The surface this nanobody covers on its target, a DUF1223 domain-containing protein from Aliiroseovarius, is built from loops and an adjoining stretch of helix. One loop is rich in aromatic and acidic side chains, the helix presents both charged and nonpolar groups, and another loop leaves part of its backbone open to hydrogen bonding. Every structure here is a model, and every statement about binding is a prediction drawn from the modelled interface, with nothing measured.

The target sequence is: MRAVLPLILICAAWFGASTATAQQRPVTVVELFTSQGCSSCPPADALLGKLAEYDDILPLALHVDYWDYIGWKDTFANAANTKRQKAYAYGFGTRSIYTPQMVIGGIDQVVGSHAVKVMDLIHRQQAKPQRVVLLTTRVGNGGQRLRIERMTHLGLPAQMLVQIVRFLPRAQVDISRGENAGLSITSTNVVTDIQSVGVWDGMEAVEFELPSPIAPDGQASAIILQAARKGGYPGEILAAIKVE

The starting nanobody sequence is: QVQLVESGGGLVQAGGSLRLSCAVSGRISSDYTAGWFRQAPGKEREFVATIFWDDGMTLYADSVKGRFTISRDTAKNMVFLQMNSLKIEDTALYYCAVRDKGKRSEEDVGSYITYWGQGTQVTVSS

Modelled complex:
């Protein structure tokens, strides 16, 4: 006698289990190094805004400070963003930086206005197997805890940085001087801060207590797990999630 | 006081090369950039190239990438611009500039002081 009823119940249980993991959707990180004073940057800024329409992409605008001398001080410029761009350049083995530059998944770079190449690199990142999972849970005092777990036996970097990125979802500035005089520029996901939370060696699952609140009012946040190259330079982004 | 003296300008045929030099004197912090800007008649001053003094990282305007090379000699406090494959559109007064964070107060975060040279003329003929 074939027992058909137990098979149906097993399938229903599997549906229930899968709903618990859907809330930790991984995103592909795209970092645009840009400036309000950069005449070739507006098309890349616009592309970044379009990328934000995809639920599986985290586009971030990092405003550099080295264009401020042309008569327009970029209101979002931050020397830390220039330092990060230089750190990527060292990891890439290059001696020049530029805007607009997109860094995709922490390892591929492209001129930020080249939409087809940008999308190809994003798809390449998304085709990689997921090696780690990032999970957040509420704790009894209203705070959050981050848990990081290995998902595979595939190799991981010896050292990975755990970072909180804070950003303004939308910002608009009217430019009155310099190469972009007369433009109104809308910037998407303008990075205001990157905070180190800790380091992970990929061996045992680890937990980190997150700041409460995780971001100022009007800002959003994400967690990025990123390889530390030799010399401490940023490398491959292994996982990223948006956090509320 | 910071002084900047450019040299190496002149008249050159299209396709030719020139090397500009900039002597930097005076007290400058380690957290500065040095660069080249140019101004053609009737146009605004535009960025050409810059070099970060502490690590030698460079950046270029799109119009000069692959043709111009900025470099430094830290022992001599010199900044150089090697200009190859010169075009008529490169004709301009070329300025050396130094951008220095060392003069801002703690309350003036993100502000820079920029020092300019007098400029050296580059004229590219057909």
């Amino acid at each position: 006698m074939r027992a058909v009823l137990p098979l149906i119940l097993i399938c229903a249980a599997w549906f229930g289990a899968s709903t618990a993991t859907a809330q930790q959707r991984p995103v592909t990180v795209v970092e645009l190094f840009t400036s309000q004073g950069c005449s070739s940057c507006p098309p890349a800024d616009a592309l970044l805004g379009k990328l934000a329409e995809y639920d599986d992409i985290l586009p971030l605008a990092l405003h550099v400070d080295y264009w401020d001398y042309i008569g327009w001080k970029d209101t979002f410029a931050n020397a830390a963003n220039t330092k990060r761009q230089k750190a990527y350049a060292y990891g890439f083995g290059t001696r020049s930086i530029y805007t607009p530059q997109m860094v995709i998944g922490g390892i591929d770079q492209v001129v930020g206005s080249h939409a087809v190449k940008v999308m190809d690199l994003i798809h390449r990142q998304q085709a990689k197997p997921q090696r780690v999972v990032l999970l957040t849970t509420r704790v009894g005092n209203g705070g959050q805890r981050l848990r990081i777990e290995r998902m595979t036996h595939l190799g991981l970097p010896a050292q990975m940085l755990v970072q909180i990125v804070r950003f303004l979802p939308r910002a608009q500035v009217d430019i009155s001087r310099g190469e972009n005089a007369g433009l109104s520029i809308t910037s998407t996901n303008v990075v205001t801060d990157i905070q180190s939370v800790g380091v992970w060696d990929g061996m045992e699952a680890v937990e980190f207590e997150l700041p409460s609140p995780i971001a100022p009012d009007g800002q959003a946040s994400a967690i990025i797990l990123q390889a530390a190259r030799k010399g401490g330079y940023p490398g491959e982004i292994l996982a990223a999630i948006k956090v509320e | 006081q910071v002084q900047l003296v450019e040299s190496g300008g002149g008249l050159v045929q299209a396709g030719g090369s020139l090397r500009l030099s900039c002597a930097v004197s005076g007290r400058i912090s380690s957290d500065y950039t040095a660069g080249w800007f140019r101004q053609a008649p009737g146009k605004e001053r535009e960025f050409v190239a810059t070099i970060f003094w502490d690590d030698g990282m460079t950046l270029y305007a799109d119009s000069v990438k692959g043709r111009f090379t900025i470099s430094r000699d830290t022992a001599k406090n010199m900044v150089f611009l090697q200009m190859n494959s010169l075009k008529i559109e490169d004709t301009a007064l070329y300025y050396c500039a130094v951008r220095d964070k060392g003069k801002r107060s703690e309350e003036d975060v993100g502000s820079y002081i920029t020092y300019w040279g007098q400029g050296t003329q580059v004229t590219v003929s057909s």

Residues are numbered sequentially along each chain, not by an antibody scheme. At the start, the binder's CDR2 supplies most of the contacts: F52, M57 and L59 pack against the target, D55 forms a salt bridge with target K86, and T58 pairs its backbone with target R95 and I97. The binder's CDR3 and its framework residues F37 and F47 meet the aromatic loop. Each design is compared with the reference, the best design so far, which is initially the starting nanobody.

The first design makes the swap Y112R in CDR3, and predicted binding stays about the same. The tyrosine hydrogen-bonds to target D65, whereas the arginine finds no lasting partner, and binder R99 also loses its bond to the D65 backbone. These bonds appear to be worth little, and a positive charge near an acidic loop does not guarantee a salt bridge. The reference is unchanged.

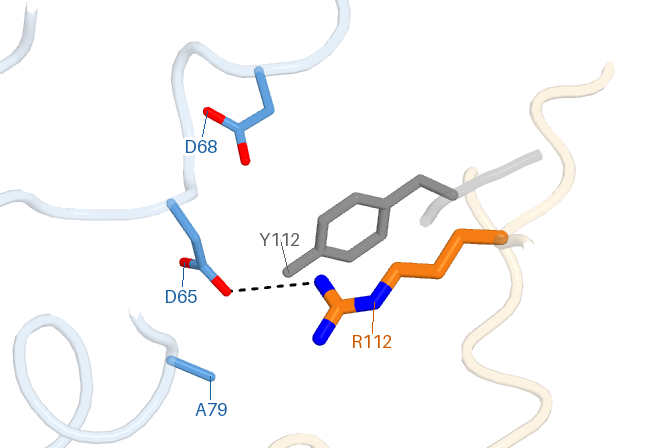
Y112R is shown near target D65, D68 and A79, with the old side chain gray, the new one orange and target residues blue. Dashes in these pictures mark polar contacts in a single prediction; a bond that most other predictions lack is treated as absent in the text.

With M57T in CDR2, the modelled interaction gets much weaker. The methionine lies against target K86, A89 and Y90 in the helix and R95, S96 and I97 in the loop beyond it. The threonine design has no reliable pose, so its contacts cannot be read, but a short, branched, polar side chain probably cannot span that surface. M57 stays.

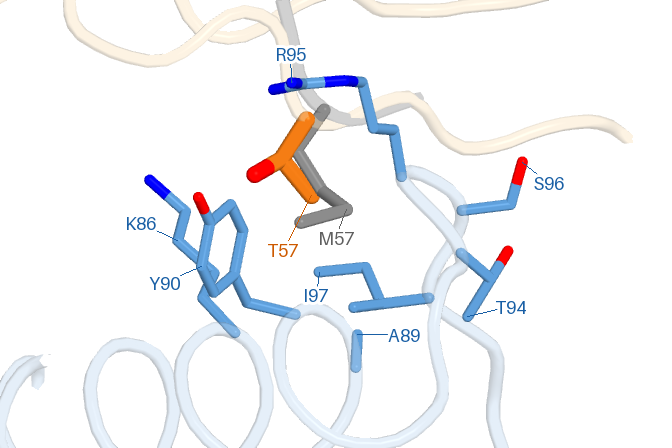
M57T is shown among target K86, A89, Y90 and T94 to I97.

Next come M57W and Y112N together, and the design is predicted to bind more weakly. The model cannot place it with confidence. A rigid tryptophan may fit poorly where methionine bends between helix and loop, but the tyrosine that bonds to target D65 is gone too, so the loss cannot be assigned to either swap. Neither is kept.

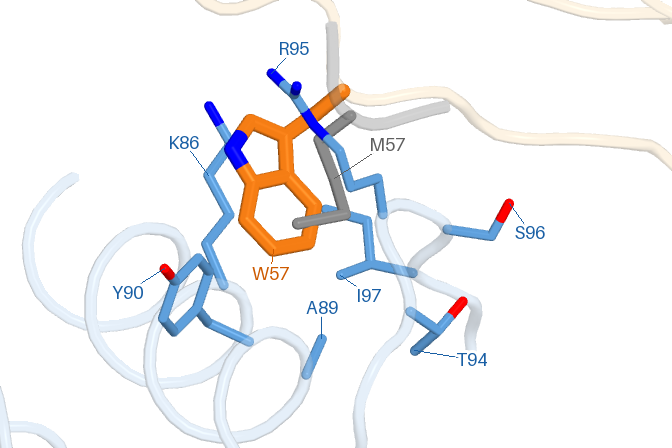
M57W is shown with target K86, A89, Y90 and T94 to I97.

S111R, in CDR3, leaves the modelled interaction essentially unchanged. The serine only grazes target K73, and the arginine settles against nothing. Binder Y112 loses its hydrogen bond to target D65, again at no evident cost, and the starting nanobody remains the reference.

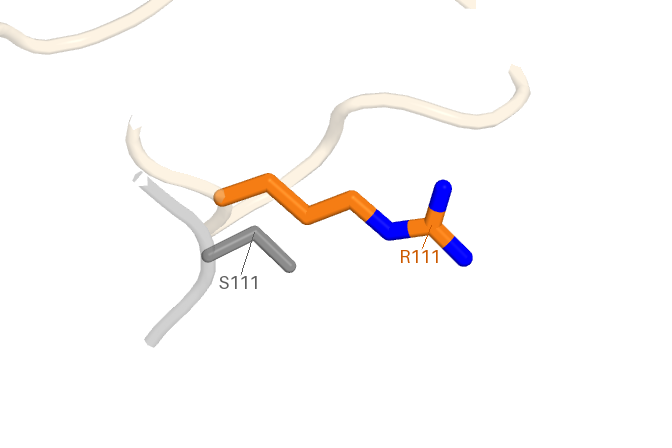
S111R is shown with no target residue near enough to draw.

A design pairing M57Y with Y112H is predicted to bind about as tightly as the reference. Y57 still packs against target K86, R95 and I97 and adds a hydrogen bond to the K86 backbone, but it gives up methionine's contacts with A89, Y90 and S96. H112 merely brushes target D68 instead of bonding to D65. The bonds from binder D55 to target Y90 and from binder T58 to the R95 backbone also go. Gains and losses may cancel, and the pair is not adopted, though it shows that position 57 can accommodate a ring.

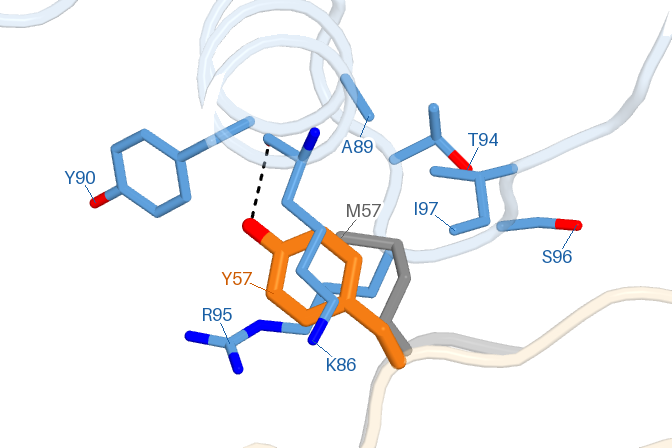
M57Y is shown beside target K86, A89, Y90 and T94 to I97.

After L59M in CDR2, predicted binding is much as before. Leucine touches target Y66, W67 and I97, while methionine keeps the aromatic pair and loses I97. The bond from binder Y112 to target D65 also drops out. A flexible hydrophobic side chain seems adequate here but offers no advantage, so the reference keeps leucine.

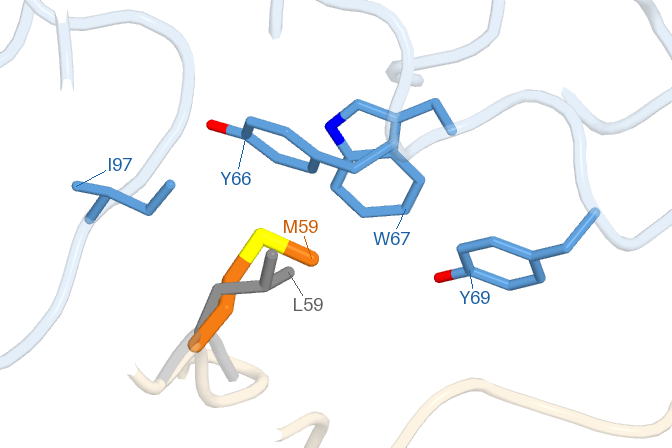
L59M is shown next to target Y66, W67, Y69 and I97.

Combining F52L and M57D, both in CDR2, makes the modelled interaction much weaker, and no dependable pose emerges. In the reference, F52 rests against target Y66, T82, K86 and I97, next to the surface that M57 covers. Leucine removes the ring, and aspartate puts a short, charged group in place of a nonpolar one. Either could be costly, and this design cannot separate them. Both are dropped.

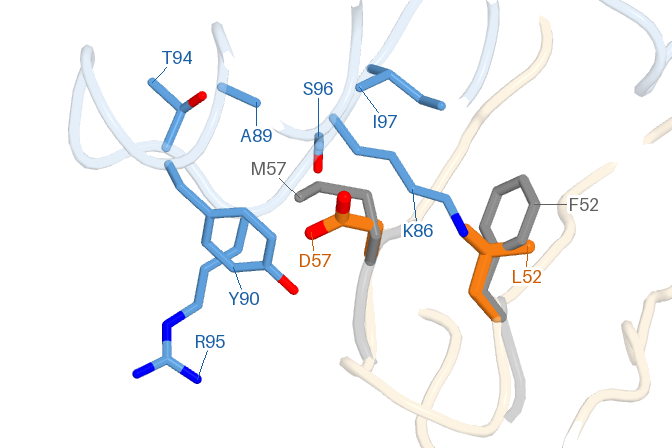
M57D, from the design that also carries F52L, is laid onto the reference pose near target K86, A89, Y90 and T94 to I97.

F52L on its own is predicted to bind far more weakly, also without a trustworthy pose. This swap is therefore enough for a large loss, and the previous design says little about aspartate at 57. Hydrophobicity alone does not seem to suffice at 52: a broad, flat ring is probably needed to bridge target Y66, I97 and the helix. The reference stands.

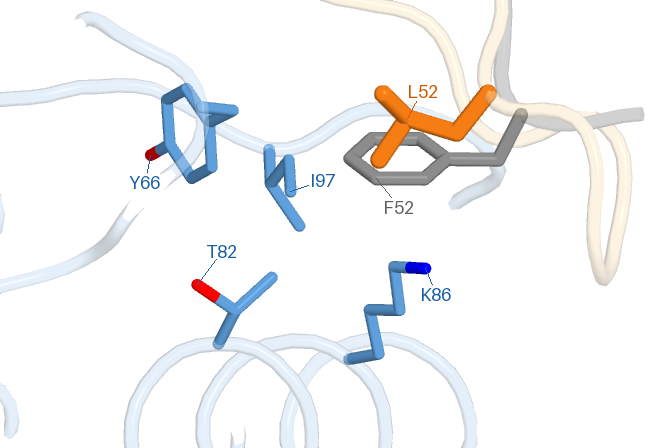
F52L is shown among target Y66, T82, K86 and I97.

The CDR3 swap R99I gives a design that is predicted to bind far more tightly. Arginine hydrogen-bonds to the backbone of target D65 and Y66 and packs against Y66 and Y69, whereas isoleucine keeps only the Y69 contact. The contacts alone do not explain the gain. One possibility is that stripping water from a long, charged side chain costs more than its bonds repay, while a compact hydrocarbon sits cheaply against the tyrosine ring. This design becomes the reference.

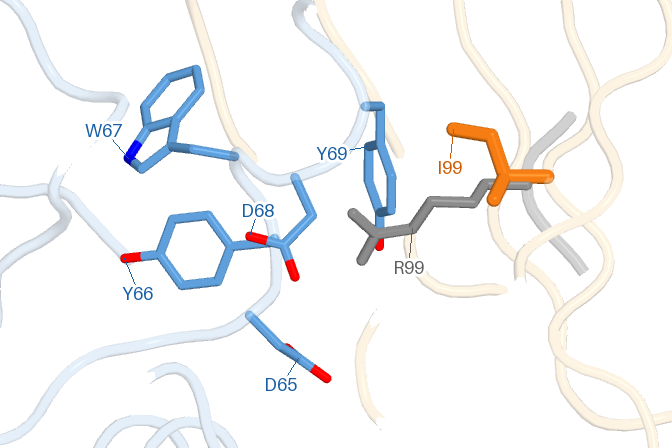
R99I is shown alongside the target loop from D65 to Y69.

When F52W is combined with I99R, which restores the arginine, the modelled interaction gets weaker. Tryptophan meets the same target residues that phenylalanine does in the reference, Y66, K86 and I97, and binder D55 gains a backbone hydrogen bond to target Y90. R99 trades the packing on Y69 for a salt bridge with target D68. Given the previous design, the arginine is the likelier cause despite its salt bridge, although the pairing leaves that open. The reference keeps I99.

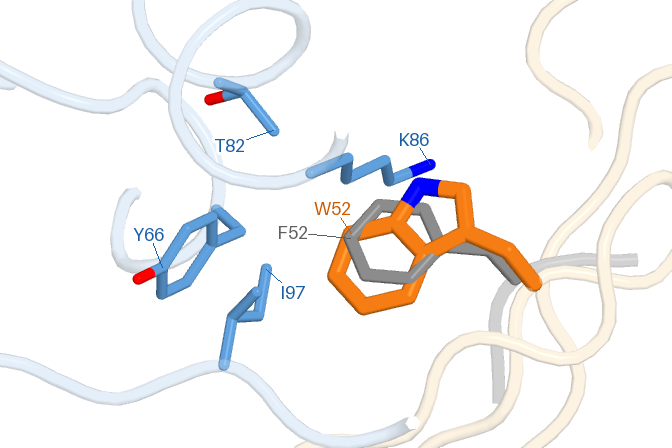
F52W is shown with target Y66, T82, K86 and I97.

With M57W and G110L, the design is predicted to bind much more weakly, and its placement is uncertain. The swaps replace methionine's broad contact with helix and loop and add bulk to a CDR3 glycine that just skims target D68 and K73. Both designs containing W57 have now lost ground, which casts suspicion on it, but leucine could also crowd the interface or strain CDR3. Neither swap is carried forward.

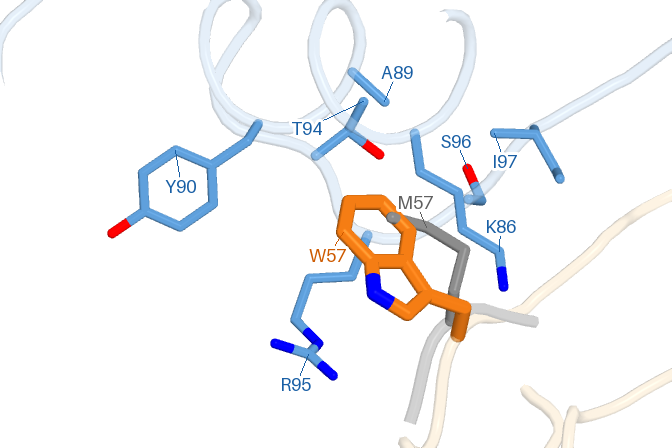
M57W is shown against target K86, A89, Y90 and T94 to I97.

Y112F makes no appreciable difference to predicted binding. In the current reference the tyrosine has only glancing contact with target D65 and D68, while phenylalanine packs against D68 and Y69. The hydroxyl appears dispensable, and the added packing brings no clear benefit, so Y112 remains.

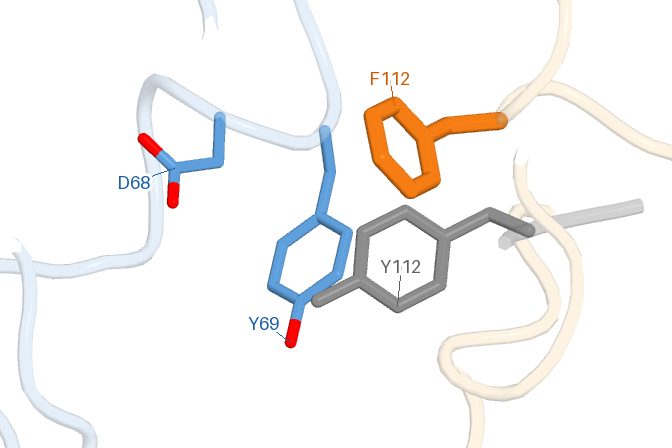
Y112F is shown near target D68 and Y69, with the old binder laid onto the new pose.

Made alone, with I99 in place, F52W strengthens the modelled interaction. Its partners are still target Y66, K86 and I97, so the larger ring presumably covers the same surface more fully. That fits the loss seen with the smaller leucine, and it points to the restored arginine as the liability when F52W and I99R came together. The reference now carries W52 and I99.

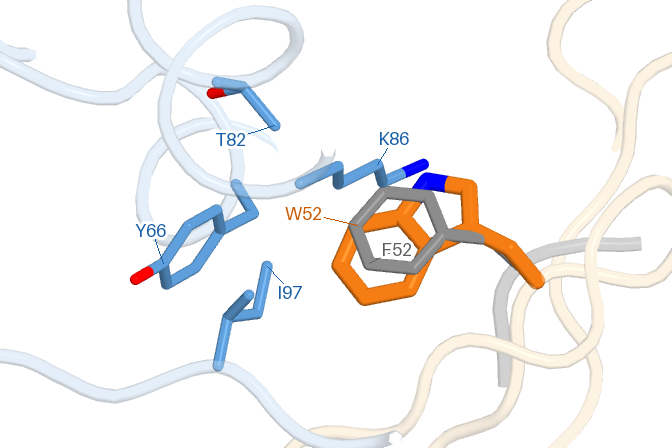
F52W is shown amid target Y66, T82, K86 and I97.

On this reference, S111R once more leaves predicted binding about level. Neither serine nor arginine holds a contact with the target, which suggests that the position faces solvent. The serine is retained.

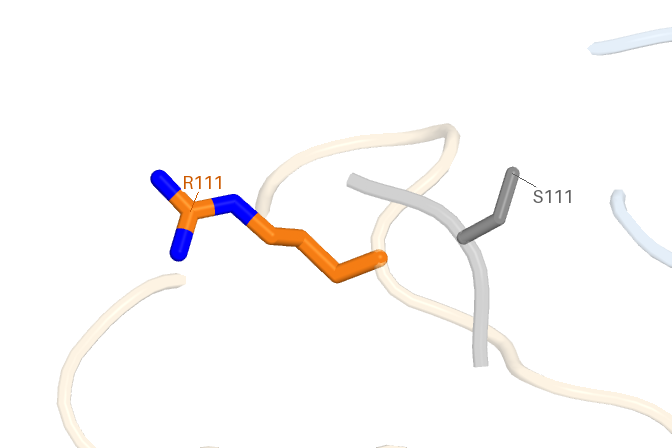
S111R is shown without target residues, as none lies close enough.

A design with L59I in CDR2 and I113P in CDR3 is predicted to bind more tightly. I59 keeps leucine's contacts with target Y66 and W67 and adds I97, which leucine does not reach in this reference. P113 packs against target Y69, where isoleucine had no stable contact, and proline may also stiffen the loop. Binder W52 now reaches target T82, and binder Y112 meets target G71. The fit seems snugger overall, but neither swap can claim the credit alone. Both enter the reference.

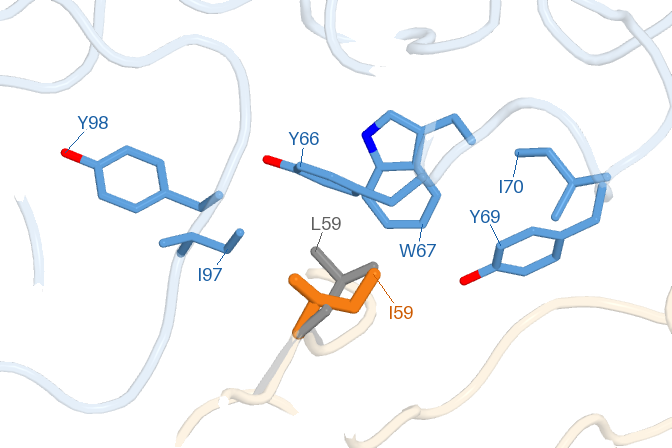
L59I is shown with target Y66, W67, Y69, I70, I97 and Y98.

With W52S and the CDR3 swap E106Y, the modelled interaction becomes far weaker. Tryptophan lies against target Y66, T82, K86 and I97, while serine scarcely reaches K86. At 106, the glutamate's faint contact with target K73 gives way to a tyrosine with no steady partner. Losing the ring at 52 is the probable cause, in line with F52L, though E106Y is not tested separately. The reference is kept.

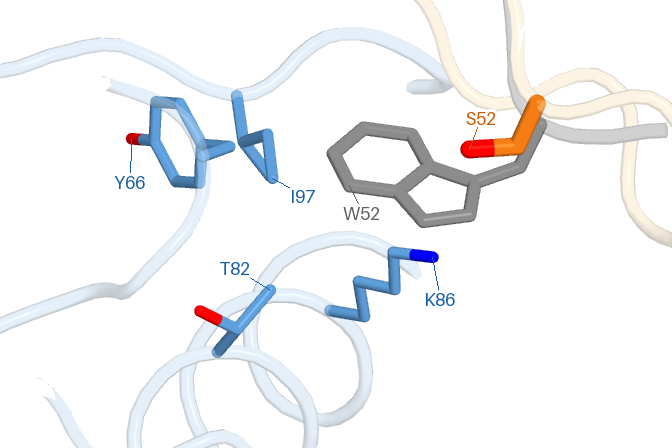
W52S is shown near target Y66, T82, K86 and I97.

The best design overall carries F52W, L59I, R99I and I113P. It is predicted to bind far more tightly than the starting nanobody, and its interface is modelled with confidence.

Its sequence is: QVQLVESGGGLVQAGGSLRLSCAVSGRISSDYTAGWFRQAPGKEREFVATIWWDDGMTIYADSVKGRFTISRDTAKNMVFLQMNSLKIEDTALYYCAVIDKGKRSEEDVGSYPTYWGQGTQVTVSS

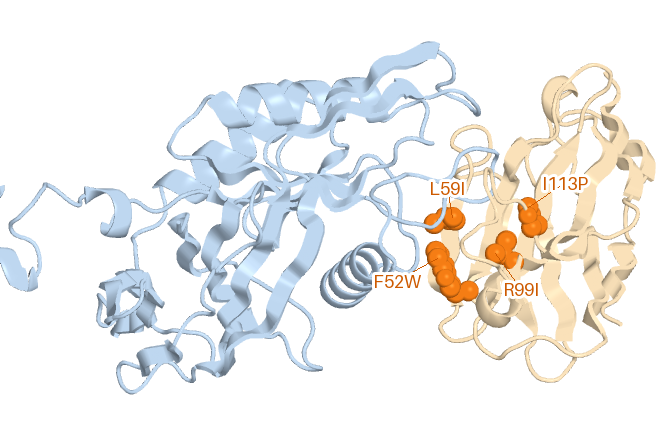
The whole final complex is shown with the target pale blue, the binder pale orange and the side chains that differ from the start as orange spheres.

On this target, the predictions favor a binder anchored by nonpolar packing from CDR2. Position 52 wants a large aromatic ring against target Y66, T82, K86 and I97, with tryptophan ahead of phenylalanine. Position 57 suits a long, adaptable methionine between helix and loop, with tyrosine tolerated in the one pairing tried, and 59 suits a hydrophobic side chain against target Y66 and W67. Binder D55 and T58 keep their polar links to target K86, Y90 and the R95 to I97 stretch, though neither is varied.

Around target Y69, the predictions favor compact nonpolar side chains in CDR3: isoleucine at 99 and, as part of a pair with I59, proline at 113. In the best model, binder T50 also hydrogen-bonds to Y69, binder K101 forms a salt bridge with target D65, and framework F37 and F47 cover target I70, all without being tested by a swap. The swaps at 111 and 112 offer no predicted gain. The predictions argue against shrinking the ring at 52, placing threonine or probably tryptophan at 57, and keeping arginine at 99, however attractive its polar contacts look.